A binding site made almost entirely of β-strands poses a problem of fit: hydrophobic side chains that are favorable to bury lie beside polar groups that need water or a hydrogen-bond partner. Here that surface belongs to an FxLYD domain-containing protein from Nitrosotalea, and the binder is a nanobody (VHH).

Target sequence: MPTFSFSNMTCTEGVGNVLLTGQFNNNDTFYSVIFLKMLIQDKNGNDLATGYGNISDIKPHESKIFHAITRFSGSFSSCTVQVDNVIPK

Starting nanobody: QVQLQESGGGLVQAGGSLRLSCAASGIISGVEQMAWYRQTPGKQRERIAIIASNGATAYVDSVKGRFTISRDDAKNTMYLQMNSLIPEDTAVYYCNLQGSAGGLLGFFWGRGTQVTVSS

This is the structural model for those sequences.
């Protein structure tokens, strides 16, 4: 079972931004905050833009809805997220 | 709309201190996080400090132990206390807010404030 996992992820284009919404699943200890880094990439995997999000006060075996957002306009192929930093409780 | 205004920048000698402020105005329905960035000419804007809605903080290694981010929710103001400044801290400092304004998620930038650290 992975320490952290993401599910139900959706990227939505707005005016001058991209919003990533999803579910974060914590299979580890209690964290005060999980800082997230969002990436917008082209078809070759090159970074086009970086965004950020966070999840606060997440207990062992808890899942929470999260948001990440970046300023971006133009064409992209993928919209992904990774854990950037964690602060234990 | 939401507007962010930085203040407190200026010229300071190495070893000195500055406190930056970022005042947020406009209708803010929720703040998910706020952050300080800095940028030197020819480099990408770097996030140096972040504060989550629950008050938890994180810093890049180059400022950890010297800089402190904080919030005053009653004043809608974020601060960056910068101690033990070195010439490498010379940059334009930007505040950033990620949250909801007028029912829409977004993030907002200030116009920046110059910090110059002389030897």

All structures and outcomes here are computed, not measured. Residues are numbered sequentially along each chain, without an antibody scheme. Each trial mutates the best design so far, called the reference, and is judged against it.

## Trial 1: Ala52Asn

Against the starting design, Ala52Asn in CDR2 is predicted to leave the nanobody a poorer binder. Neither version can be placed reliably on the target, so no contacts explain the difference. Ala52 stays.

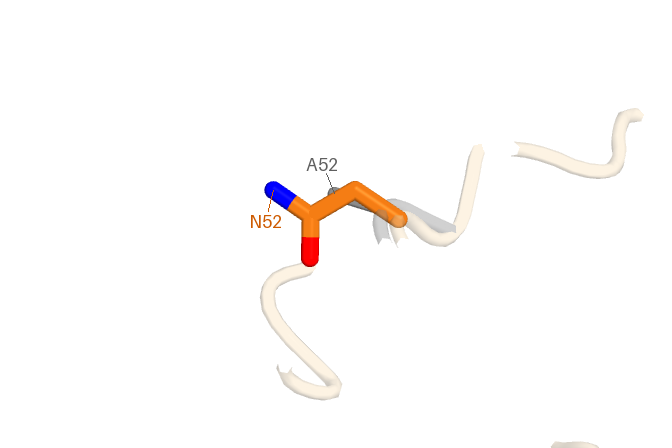
Ala52Asn, with the old binder laid onto the new pose, the old side chain gray and the new one orange; target residues, blue in other close-ups, are too distant to draw. Only one of the repeated predictions is pictured each time, with dashes for its possible hydrogen bonds; the discussion ignores those that don't recur across predictions.

## Trial 2: Phe107Leu

With Phe107Leu in CDR3, the binder's hold is expected to tighten, and this becomes the reference. A credible pose emerges, with Leu107 resting on target Ile69 and Thr70. A branched aliphatic side chain may fit this strand better than a rigid ring.

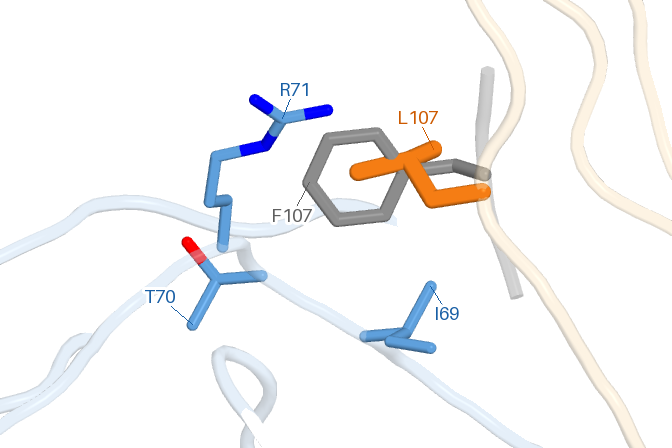
Phe107Leu beside target Ile69, Thr70 and Arg71.

## Trial 3: Asn54Asp

For Asn54Asp in CDR2, the predicted outcome is a large loss of affinity. Binder Asn54 hydrogen-bonds to the backbone and side chain of target Ser32 and lies against Ser56; with aspartate, the pose becomes uncertain. Losing the amide's hydrogen-bond donor and adding a charge are plausible causes. Asparagine stays.

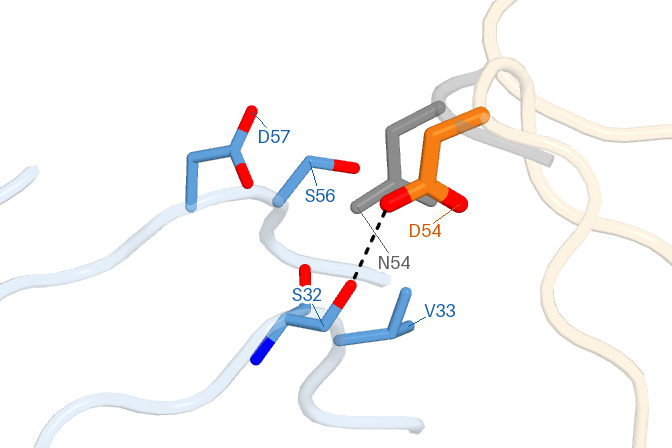
Asn54Asp with target Ser32, Val33, Ser56 and Asp57.

## Trial 4: Ser53Asn

Against the reference, Ser53Asn in CDR2 is predicted to leave binding about the same. Serine only grazes target Ser56, whereas asparagine hydrogen-bonds to it. The new bond may merely replace one to water, and the mutation is not kept.

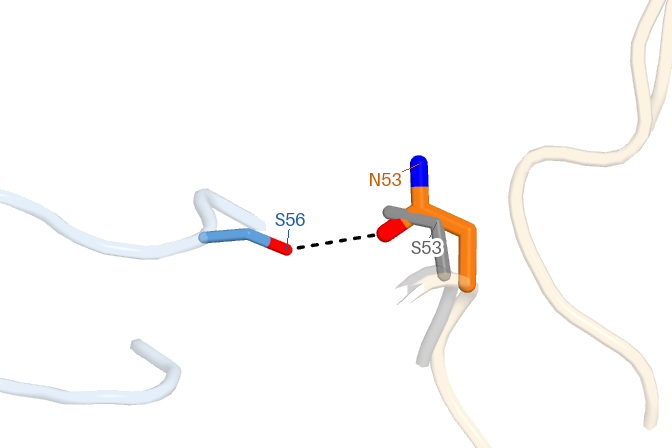
Ser53Asn beside target Ser56.

## Trial 5: Leu105Gly

With Leu105Gly in CDR3, the modelled hold loosens sharply. Leucine leans on target His67, while the glycine variant has no dependable pose. Removing the side chain probably both sacrifices packing and makes the loop more flexible. The reference stands.

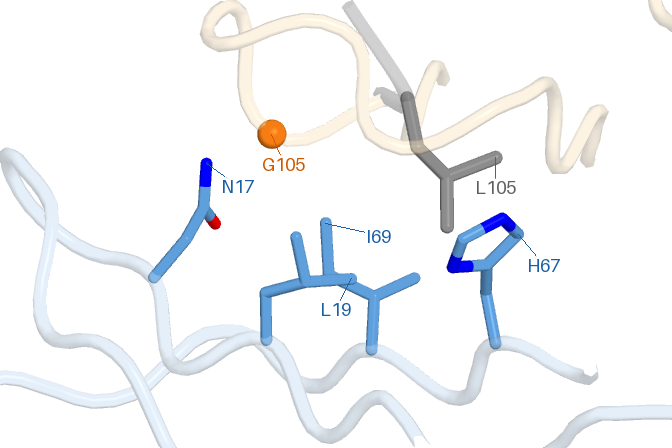
Leu105Gly laid onto the earlier pose, with target Asn17, Leu19, His67 and Ile69.

## Trial 6: Ala56Lys

For Ala56Lys in CDR2, the prediction is essentially no change in affinity. Alanine touches target Val33; lysine also reaches Ser32 and Ile87 and hydrogen-bonds to the backbone of target Lys89. The cost of ordering a long side chain may cancel these additions. Ala56 stays.

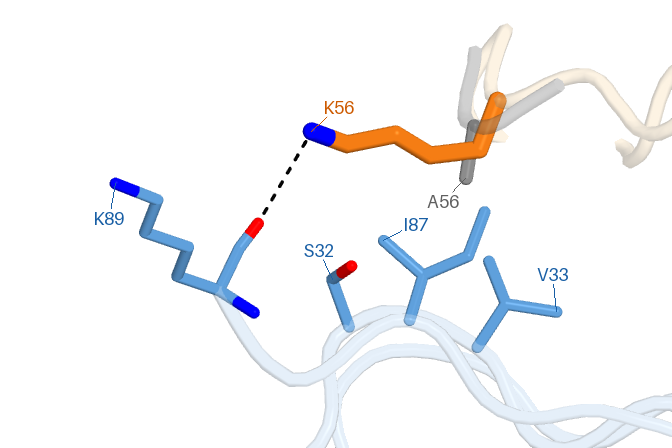
Ala56Lys with target Ser32, Val33, Ile87 and Lys89.

## Trial 7: Gly106Glu

Gly106Glu in CDR3 is predicted to leave the nanobody about as good a binder as the reference. Both residues only brush target Ile69, and the carboxylate finds no partner on the target. It is not carried forward.

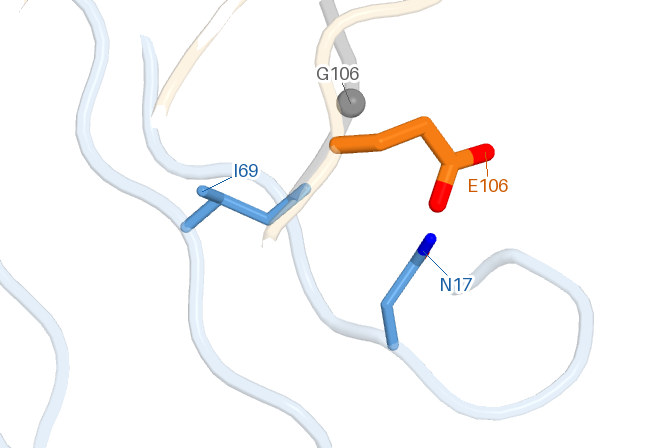
Gly106Glu near target Asn17 and Ile69.

## Trial 8: Ser53Val/Ala56Pro

With Ser53Val/Ala56Pro in CDR2, the hold is expected to stay much as it is. Valine gives up serine's faint contact with target Ser56, while proline keeps target Val33 and adds Ile87. The effects may be small or may offset each other; neither mutation is kept.

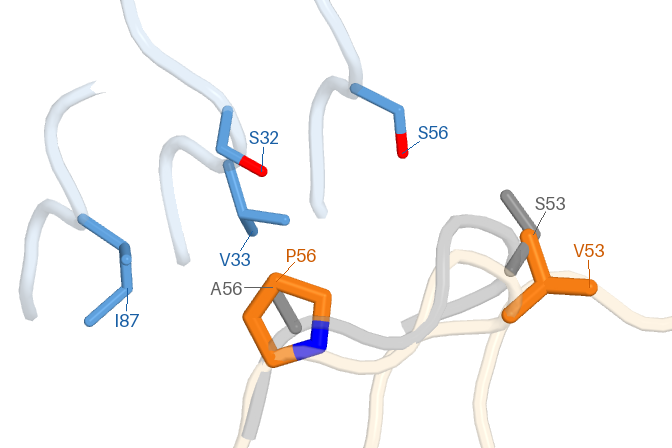
Ser53Val/Ala56Pro with target Ser32, Val33, Ser56 and Ile87.

## Trial 9: Leu105Phe

For Leu105Phe, the predicted outcome is a gain of affinity, giving a new reference. Leucine meets only target His67, but phenylalanine spans Leu19, His67 and Ile69, and binder Leu107 now also reaches target Arg71. Together with the glycine result, this suggests that the patch rewards a broad hydrophobic side chain.

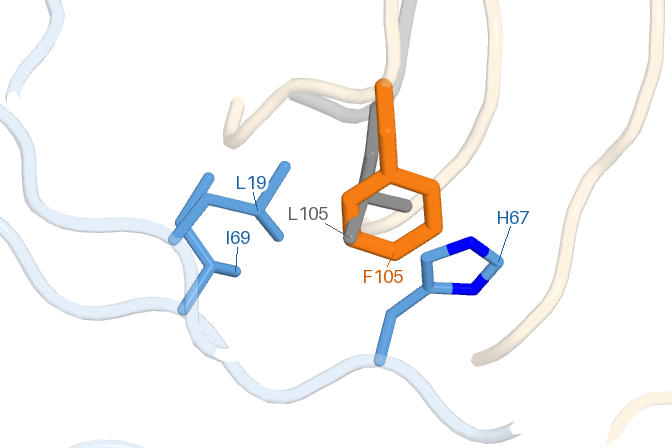
Leu105Phe against target Leu19, His67 and Ile69.

## Trial 10: Gln33Tyr/Leu107Phe

Against the reference, Gln33Tyr/Leu107Phe is predicted to make a far poorer binder and is dropped. Beforehand, Gln33 in CDR1 hydrogen-bonds to target Asn54, and Leu107 covers target Ile69, Thr70 and Arg71. Afterward there is no trustworthy pose. Trial 2 makes Phe107 a suspect, but the tyrosine's share cannot be separated.

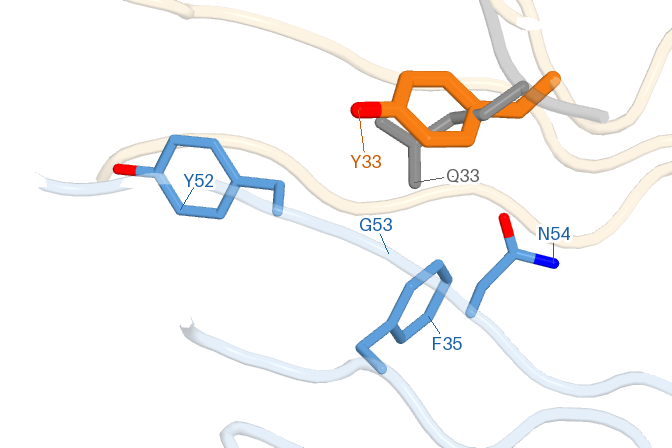
Gln33Tyr with target Phe35, Tyr52, Gly53 and Asn54.

## Trial 11: Thr57Ala

With Thr57Ala in CDR2, the computed hold tightens, and the mutation joins the reference. Threonine skims target Phe35 and Ile87, and alanine skims only Ile87. These contacts do not explain the gain, though a smaller side chain might let the loop settle more comfortably.

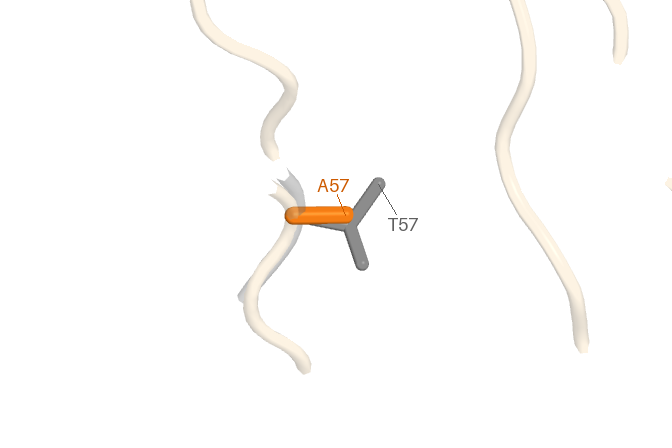
Thr57Ala, with no target residue near enough to draw.

## Trial 12: Glu32Asp

For Glu32Asp in CDR1, predicted affinity is about unchanged. Both residues hydrogen-bond through their backbone to target Asn54. Glutamate also bonds to and rests against target His67, which the shorter aspartate trades for a side-chain bond to target Asn54. The exchange appears even, and the reference stands.

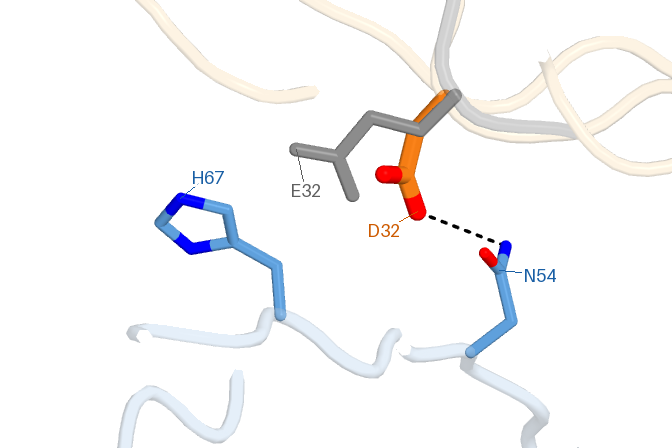
Glu32Asp with target Asn54 and His67.

## Trial 13: Ser100Ala

Against the reference, Ser100Ala in CDR3 is predicted to make little difference to binding. Neither residue keeps a lasting contact with the target, so the hydroxyl seems dispensable. Ser100 stays.

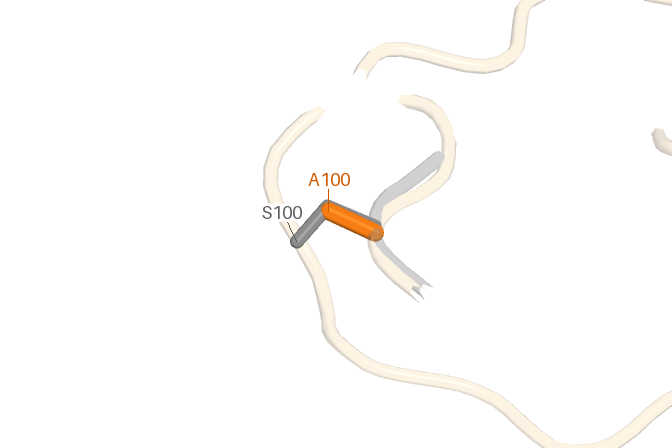
Ser100Ala, with no target residue within drawing range.

## Trial 14: Phe105Tyr

With Phe105Tyr, the modelled hold remains about level. Either ring covers target Leu19, His67 and Ile69, although binder Glu32 stops packing against that histidine in the variant. The ring appears to do the work, and phenylalanine stays.

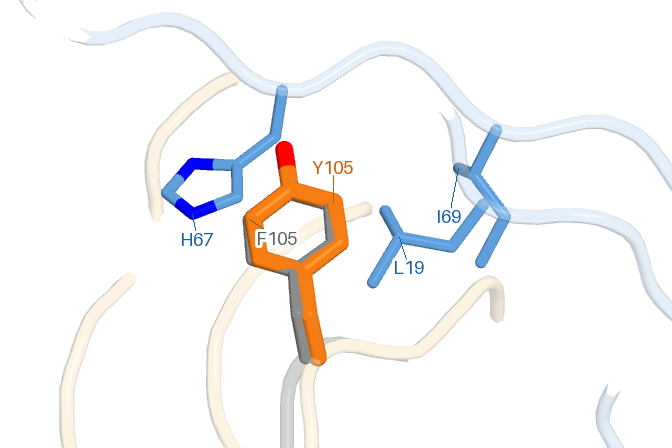
Phe105Tyr against target Leu19, His67 and Ile69.

## Trial 15: Glu32Asp/Leu107Phe

For Glu32Asp/Leu107Phe, the predicted outcome is a large loss of affinity, and the pair is discarded. Asp32 makes the same trade of target His67 for Asn54 that is neutral in trial 12, which points to Phe107. Yet the ring touches target Ile69, Thr70 and Arg71 just as leucine does. The contacts leave the loss unexplained; a poorer fit of shape is one possibility.

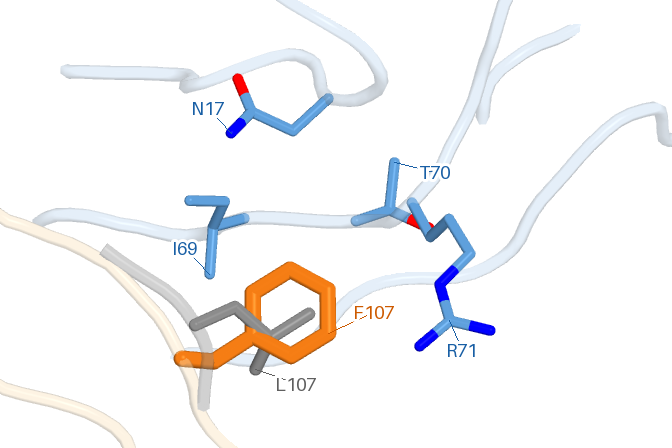
Leu107Phe with target Asn17, Ile69, Thr70 and Arg71.

## Trial 16: Glu32Asp/Gly106Phe

Against the reference, Glu32Asp/Gly106Phe is predicted to make a better binder, and both mutations are kept. Asp32 retains the hydrogen bonds to target Asn54 and His67 but no longer packs against the histidine. Phe106, like glycine, hardly reaches target Ile69.

Elsewhere, binder Gln33 settles onto target Tyr52 and Gly53 and bonds to the Tyr52 backbone. Binder Asn54 loses its packing against target Ser56 and Asp57, and binder Phe105 leaves target Ile69. The gain may therefore come from a shift in how the loops sit. Glu32Asp alone is neutral, but Phe106 is untested alone and may need its partner.

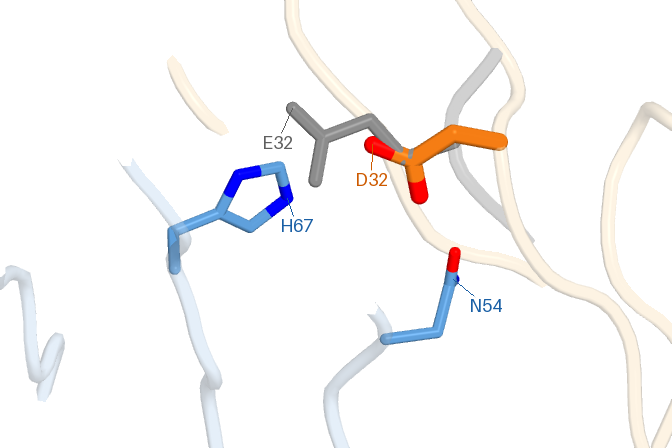
Glu32Asp beside target Asn54 and His67.

## Trial 17: Ile50Val

With Ile50Val in CDR2, the hold is expected to loosen. Isoleucine bridges target Phe35 and Tyr52, whereas valine, one carbon smaller, reaches only Phe35. Binder Gln33 also loses its packing on target Tyr52 and its bonds to the backbone of target Tyr52 and Asn54. A new contact between binder Ala52 and target Val33 apparently does not compensate. Ile50 stays.

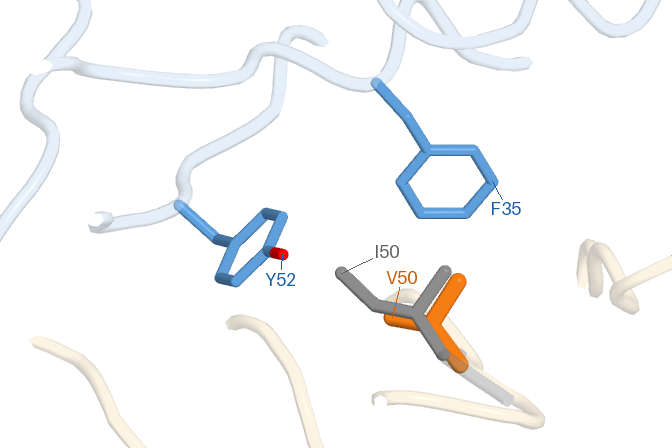
Ile50Val with target Phe35 and Tyr52.

## Trial 18: Phe105Tyr

For Phe105Tyr on the current reference, the prediction is again no appreciable change in affinity. Both rings lie on target Leu19 and His67, while binder Asn54 loses its bond to the side chain of target Ser32 in the variant. The hydroxyl offers no evident benefit and is not adopted.

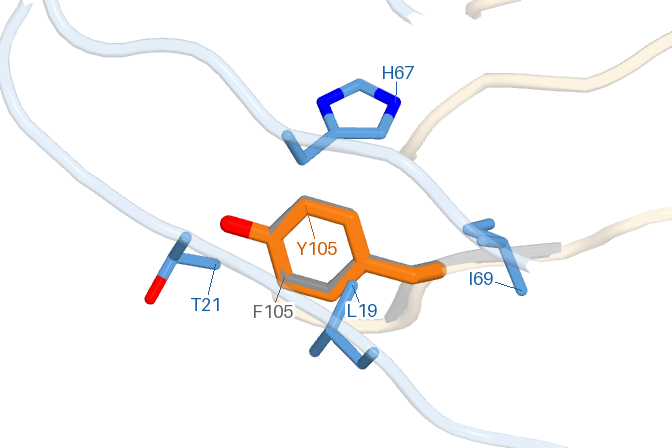
Phe105Tyr with target Leu19, Thr21, His67 and Ile69.

## The resulting design

The best design comes from trial 16 and carries Glu32Asp/Thr57Ala/Leu105Phe/Gly106Phe/Phe107Leu. It is predicted to bind far better than the start, with a confidently modelled interface.

Final nanobody: QVQLQESGGGLVQAGGSLRLSCAASGIISGVDQMAWYRQTPGKQRERIAIIASNGAAAYVDSVKGRFTISRDDAKNTMYLQMNSLIPEDTAVYYCNLQGSAGGLFFLFWGRGTQVTVSS

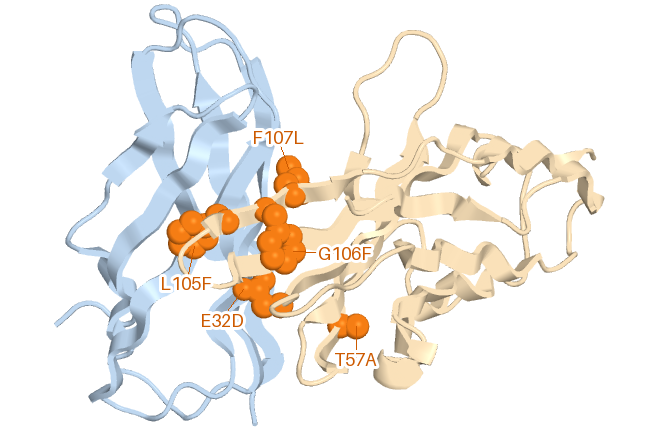
The final complex, with the target pale blue, the binder pale orange and side chains that differ from the start as orange spheres.

## What this target wants

In CDR3, the predictions favor leucine at binder position 107, against target Ile69 and Thr70, and an aromatic ring at 105, over target Leu19 and His67. In CDR2, they favor isoleucine at 50 to span target Phe35 and Tyr52, a neutral amide at 54 to bond with target Ser32, and alanine over threonine at 57. Binder Asp32 and Phe106 are favored as a pair.

Binder Gln33 supplies hydrogen bonds to target Tyr52 and Asn54. Binder Tyr37, Arg47 and Gln98 also gather around that tyrosine, and Arg47 forms a salt bridge with target Asp84, though no trial tests these three.

The predictions argue against Phe107, Gly105, Asp54 and Val50 in the binder, and against Asn52 in the starting background. Extra contacts from binder positions 53 and 56 bring no computed gain in the variants tried, so a new contact alone is little reason to keep a mutation.